Side-chain edits in a minibinder against a CbrC family protein

The target was a CbrC family protein from Pectobacteriaceae.

Target sequence: MPNPFTASWSRSGNLLCHGNWIIHYQGRVFELPEKYREQHLGTLGIYSVIDPDDELYRDGLDEDDWILENVDWLADCFELHQVPIEECYFRFFYQAVNPQDWRCTSCAGCM

Starting binder sequence: SKLHTRPEKEVLAGKLRELIAELQRRLRELEAEARRENTPEVRSQIAITEALIALVQSMLEQLLNRPDAN

Modelled complex:
């Protein structure tokens, strides 16, 4: 089954820290809570695969640990958007977000 | 999965236990509402809440069964 979530970050390059999440579930908008809309979500991110010791990504969480830390607020989102409350859908969400989950300490640092 | 130190595991388990307690309170409220008016909407919310309790209880069990980090 293909992943029913799509996720992207709205900015790139030196504007990365001014972006927001763009997420859809089955083609419909999936809204994050306000406090998460404009910041990274704490997954491993793409650079953790390339350089696991990078300070910007060292505190990122793998799929299992991330779900443990975030199940409470994400379950509320799932209920709101009629996503089934099943482990595999939480894993689908992480898998969609993780490759897009950039870190930035400043716009200059993102370059 | 990452191994947690004993203190880290206790913090995470505490958060999960608090979430389970809140969900159980929500379930009791929904069950009381179902006694007054058993709509399809209330029954759906009960099912969702029960599924979430089961999921979080499973997560807690898995966390507590992992070996501690040194």
């Amino acid at each position: 089954m293909p992943n029913p979530f799509t996720a992207s970050w709205s900015r790139s390059g030196n504007l990365l820290c001014h972006g927001n999440w763009i997420i859809h579930y089955q083609g419909r908008v999936f809204e994050l809570p306000e406090k998460y809309r404009e910041q990274h979500l704490g997954t491993l991110g793409i650079y953790s695969v390339i350089d696991p010791d990078d300070e910007l990504y060292r505190d990122g969480l793998d799929e299992d640990d991330w779900i443990l830390e975030n199940v409470d607020w994400l379950a509320d989102c799932f209920e709101l958007h009629q996503v089934p409350i099943e482990e595999c859908y939480f894993r689908f969400f992480y898998q969609a977000v993780n490759p897009q989950d950039w870190r930035c300490t400043s716009c200059a640092g993102c370059m | 999965s990452k191994l947690h130190t004993r203190p880290e595991k206790e913090v995470l388990a505490g958060k999960l236990r608090e979430l389970i307690a809140e969900l159980q309170r929500r379930l009791r409220e929904l069950e009381a509402e179902a006694r007054r008016e058993n709509t399809p909407e209330v029954r759906s919310q009960i099912a969702i809440t029960e599924a979430l309790i089961a999921l979080v209880q499973s997560m807690l069990e898995q966390l507590l069964n992992r070996p501690d980090a040194n």

Every structure and effect described here came from computational prediction, not from measurement.

1. The first round made the edit K2T in the binder's N-terminal loop, where Lys2 had a backbone hydrogen bond to target Asp65. Swapping in threonine was predicted to leave a weaker binder, so the starting design remained the incumbent, the best design so far. The variant had no reliable pose from which to read contacts. A backbone bond does not require a particular side chain, so the loss may have come from removing a positive charge near an acidic residue.

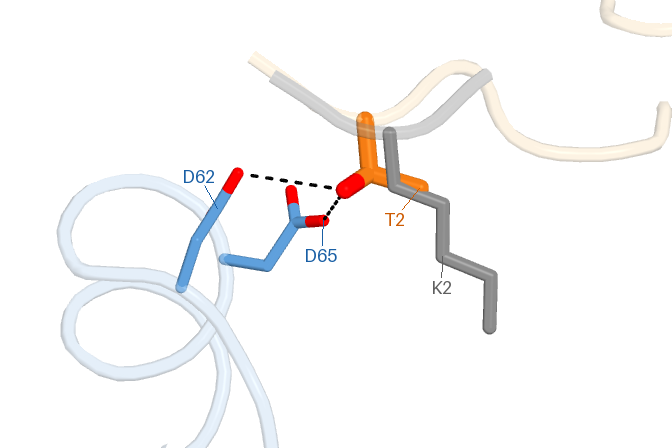
K2T is shown with target Asp62 and Asp65, with the old side chain in gray, the new one in orange and target residues in blue. Here and below, any dashes link polar atoms that lie close in one sampled model; the discussion ignores those that don't recur across predictions.

2. The edit L55H changed a leucine in the binder's second helix that rested against target Glu87 and Phe90. Relative to the incumbent, it was predicted to disfavor complex formation and was dropped. The histidine could not be placed with confidence, but its polar ring was probably a poorer partner for Phe90 than the hydrocarbon side chain of leucine.

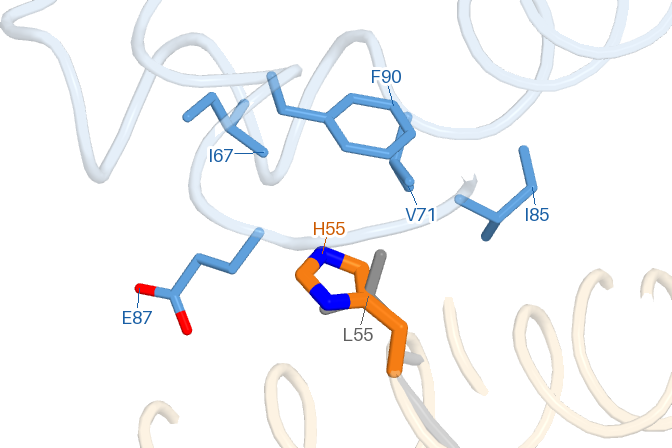
L55H is laid onto the earlier design's pose, with target Ile67, Val71, Ile85, Glu87 and Phe90.

3. In the binder's first helix, K15L replaced a lysine that formed a salt bridge with target Glu69. The mutant's predicted binding was diminished, and the lysine stayed. No dependable model of the complex emerged. Leucine suits a helix but cannot pair with a carboxylate, so losing the salt bridge was the likely cost.

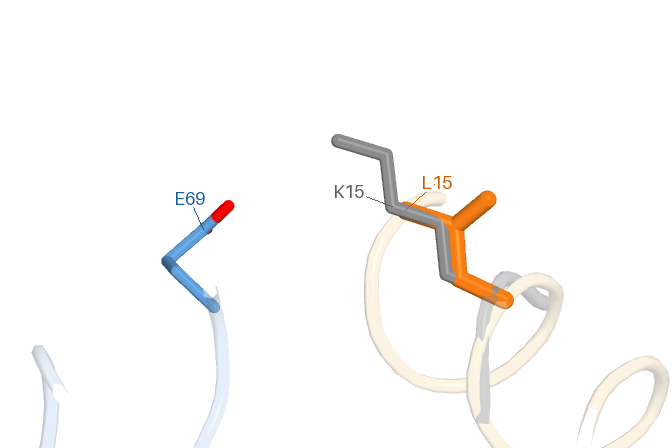
K15L is laid onto the earlier design's pose, with target Glu69.

4. The edit L55F returned to binder Leu55 and its contact with target Glu87 and Phe90. In this variant, the binder's modelled hold on the target was weaker, and the incumbent stood. The pose was uncertain. Since phenylalanine is nonpolar and also fell short, polarity alone seemed not to explain this position: both flat rings may have fitted less well than the branched leucine.

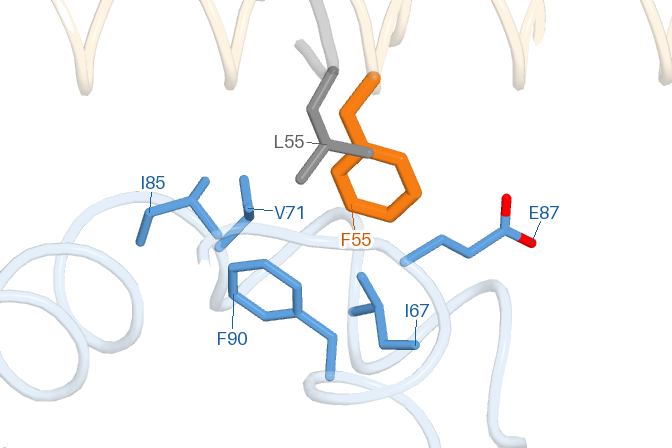
L55F is shown with target Ile67, Val71, Ile85, Glu87 and Phe90.

5. With K2D, the charge was reversed at binder Lys2, the residue with the backbone bond to target Asp65. The prediction was that this weakened binding, and the edit was set aside. Its contacts could not be established, although an aspartate would plausibly have been repelled by target Asp62 and Asp65.

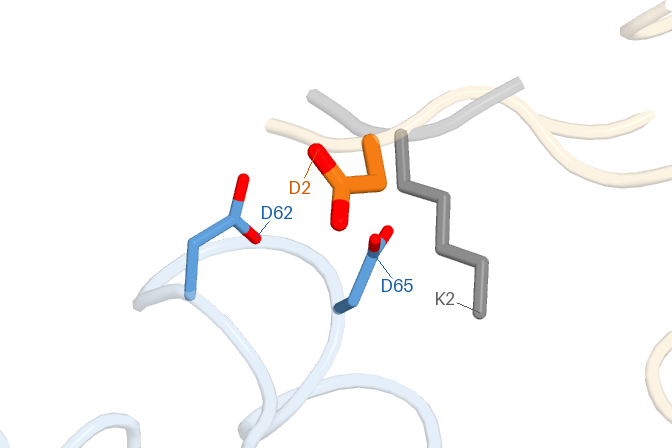
K2D is laid onto the earlier design's pose, with target Asp62 and Asp65.

6. The edit K2R put arginine in place of the same lysine beside target Asp65. The swap was predicted to give a stronger binder, and this variant became the incumbent. Binder Arg2 formed a salt bridge with Asp65, while binder Ser1 gained packing against target Asp64. Arginine keeps the positive charge but carries it on a longer side chain with a broad guanidinium group, which probably reached the carboxylate more readily.

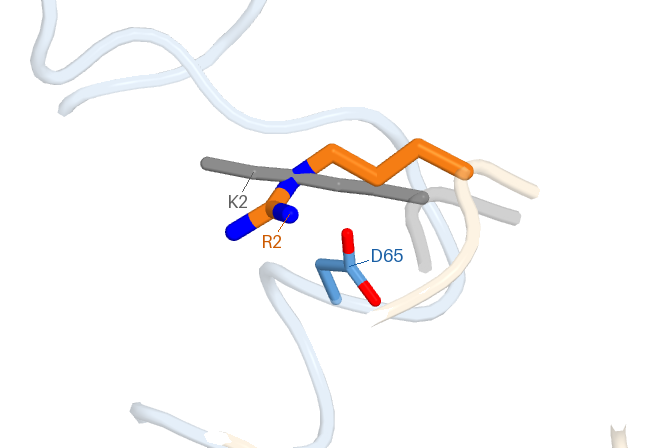
K2R is shown with target Asp65.

7. Next, R2N exchanged the binder's new arginine, paired with target Asp65, for asparagine. Relative to the incumbent, the edit was predicted to disfavor complex formation strongly, so Arg2 was kept. There was no trustworthy pose, but a short neutral amide cannot form a salt bridge. Together with threonine and aspartate, it suggested that this loop position needed a long, positive side chain.

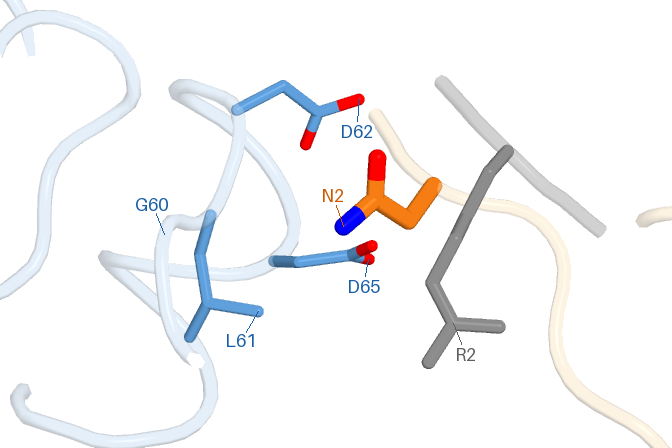
R2N is laid onto the earlier design's pose, with target Gly60, Leu61, Asp62 and Asp65.

8. The edit L55F was now made in the binder carrying Arg2, again replacing the leucine against target Glu87 and Phe90. The mutant's computed binding was greatly diminished, and Leu55 remained. The binder's placement was once more unresolved. Arginine in the loop evidently did not make up for the larger ring at this site.

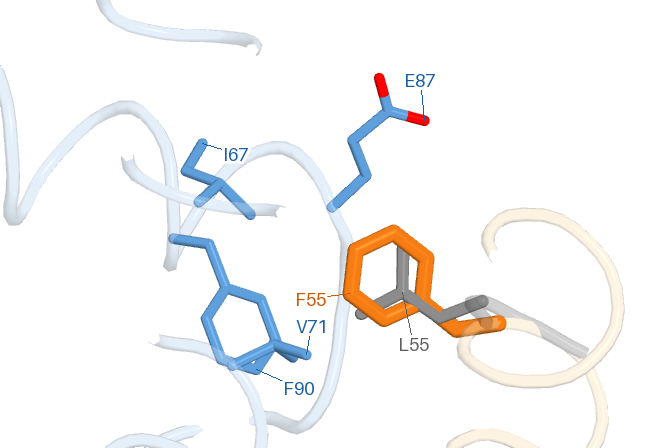
L55F is shown with target Ile67, Val71, Glu87 and Phe90.

9. In the binder's second helix, L52E replaced a leucine that lay against target Ala75 and Ile85. In this variant, the predicted hold on the target was far weaker, and the edit was discarded. With no reliable pose, the explanation rested on chemistry. Glutamate would have brought a charge onto a nonpolar patch, close to the like charges of target Asp76 and Glu79.

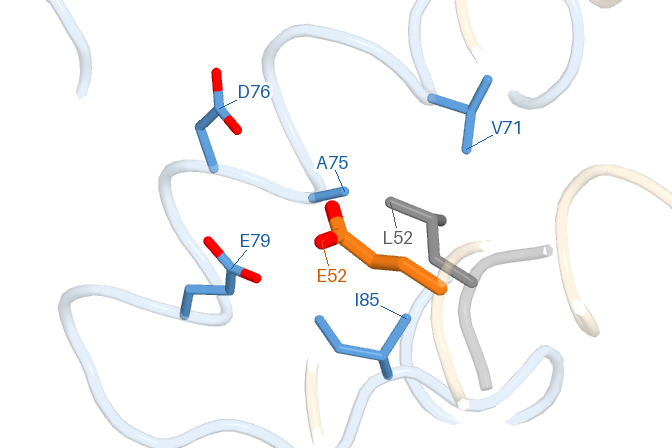
L52E is shown with target Val71, Ala75, Asp76, Glu79 and Ile85.

10. Farther along that helix, M59V changed a methionine that touched target Ile67, Leu68 and Val71. The calculation indicated that this weakened binding greatly, so the binder kept Met59. The new contacts were uncertain. Valine is shorter and branches close to the backbone, so it probably could not span the surface that the flexible methionine covered. It is also less favorable in a helix.

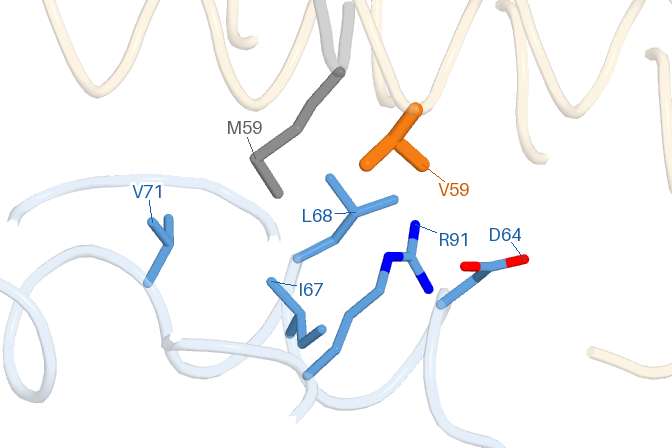
M59V is shown with target Asp64, Ile67, Leu68, Val71 and Arg91.

11. The edit L52F put an aromatic ring where binder Leu52 met target Ala75 and Ile85. Swapping in phenylalanine was expected to leave a weaker binder, and the incumbent was unchanged. This variant also lacked a convincing pose. The penalty was smaller than for glutamate, consistent with a site that preferred a nonpolar side chain and fitted the size and shape of leucine best.

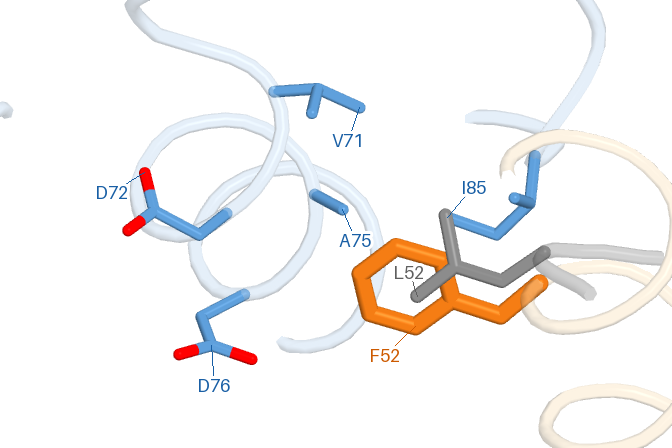
L52F is shown with target Val71, Asp72, Ala75, Asp76 and Ile85.

12. At the neighboring binder position, A51Y replaced an alanine in contact with target Ile85. Relative to the incumbent, complex formation was predicted to be much less favorable, and Ala51 stayed. The tyrosine's position could not be trusted. Where a methyl group already reached the target, a large ring may have held the two surfaces apart.

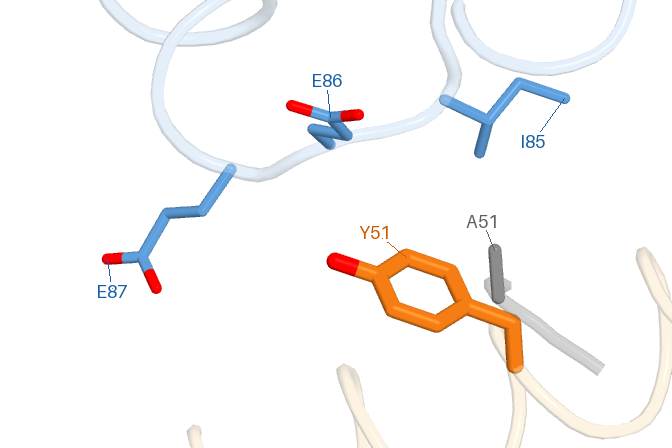
A51Y is shown with target Ile85, Glu86 and Glu87.

13. The edit L23H changed a leucine in the binder's first helix that had no consistent contact with the target. The mutant's predicted binding was greatly enhanced, and it became the incumbent, carrying both K2R and L23H. Binder His23 formed a hydrogen bond to target Asp72. The gain probably came from giving that carboxylate a polar partner, which leucine could not be. Binder Glu22 also ended up near Asp72, but any repulsion between them was apparently outweighed.

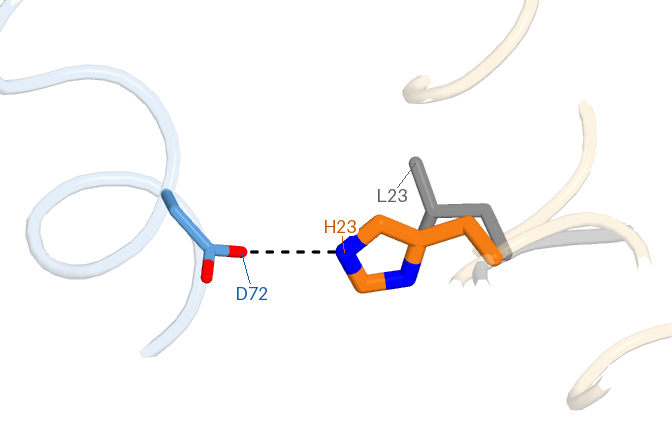
L23H is shown with target Asp72.

14. Also in the first helix, L16R replaced a binder leucine that leaned on target Leu68. In this variant, the modelled hold on the target was stronger, and the edit joined the incumbent. Binder Arg16 kept the Leu68 contact and added a salt bridge to target Asp65. The pose shifted, bringing binder Glu8, Val11 and Leu12 against target Leu56. Meanwhile, binder Ser1 lost its packing against target Asp64, and binder Arg2 lost both its Asp65 salt bridge and a backbone hydrogen bond to target Asp62. Arginine probably suited position 16 because its stem could pack while its tip paired with an acid, though the rearrangement may also have contributed.

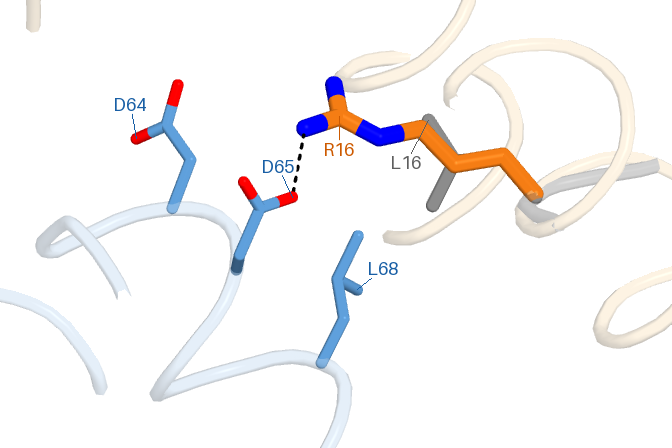
L16R is shown with target Asp64, Asp65 and Leu68, with the old binder laid onto the new pose.

15. The edit R16F substituted phenylalanine for the binder arginine that engaged target Asp65 and Leu68. The prediction was that this weakened binding, so Arg16 was retained. Phe16 still touched Leu68, but the salt bridge was gone, as were the contacts of binder Glu8, Val11 and Leu12 with target Leu56. Instead, binder Ser1 hydrogen-bonded to target Arg91, and binder Arg2 packed and formed a salt bridge with target Asp62. Since leucine and phenylalanine both reached Leu68, arginine's advantage likely lay in its charge and the accompanying pose.

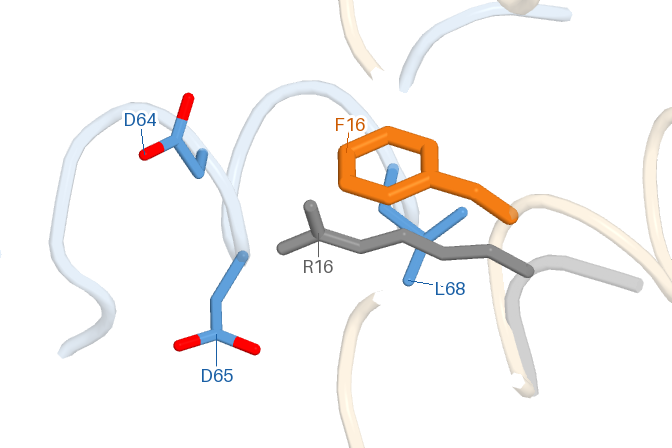
R16F is shown with target Asp64, Asp65 and Leu68.

16. In the binder's second helix, I48T changed an isoleucine that sat against target Glu79. Swapping in threonine was predicted to leave about as good a binder, and the incumbent kept Ile48. Thr48 maintained the packing and added a hydrogen bond to Glu79. That bond may only have offset the smaller nonpolar surface and the cost of displacing water; the contacts alone did not explain the tie.

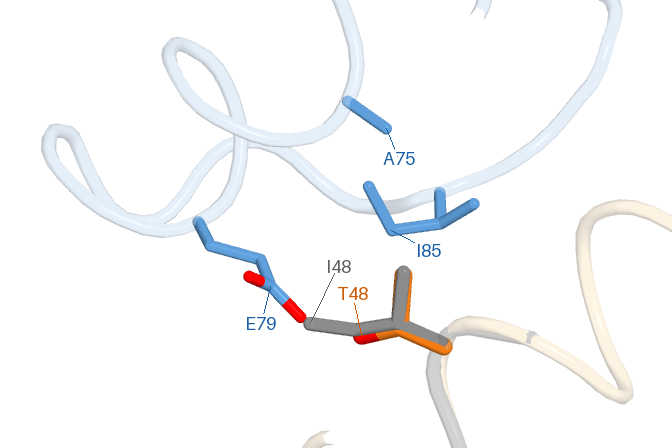
I48T is shown with target Ala75, Glu79 and Ile85.

The best design overall came from round 14 and carried K2R, L16R and L23H. Its predicted binding was far better than that of the start, and its interface was modelled with confidence.

Final binder sequence: SRLHTRPEKEVLAGKRRELIAEHQRRLRELEAEARRENTPEVRSQIAITEALIALVQSMLEQLLNRPDAN

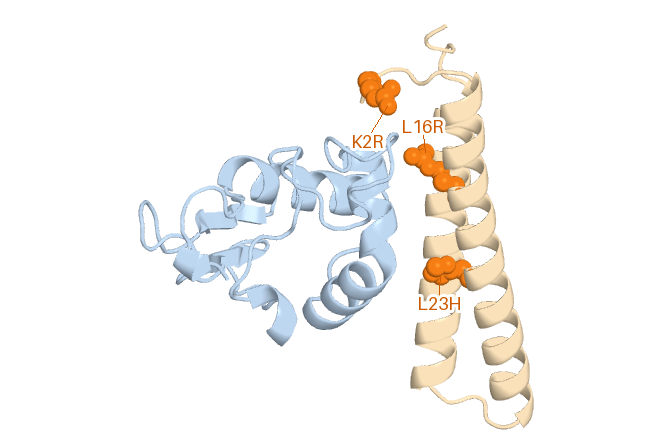
The whole final complex is shown with the target in pale blue, the binder in pale orange and the side chains that differ from the start as orange spheres.

Against this target, the predictions favored a closely fitted nonpolar center on the binder's second helix. That meant a small Ala51 against target Ile85, Leu52 against target Ala75 and Ile85, Leu55 against target Glu87 and Phe90, and a long, flexible Met59, which finally lay against target Asp64 and Leu68. They disfavored rings at binder positions 51, 52 and 55, an acid at 52 and the shorter valine at 59. Position 48 accepted either isoleucine or threonine.

Around that center, the predictions favored positive or hydrogen-bonding side chains facing the target's acids, chiefly binder His23 for target Asp72 and binder Arg16 for target Asp65. They also preferred arginine at binder position 2 and lysine at 15, and disfavored losing either charge. Both positions were tested only before the pose shifted, however, and in the final model Arg2 had given up its salt bridge and Lys15 rested against target Tyr57.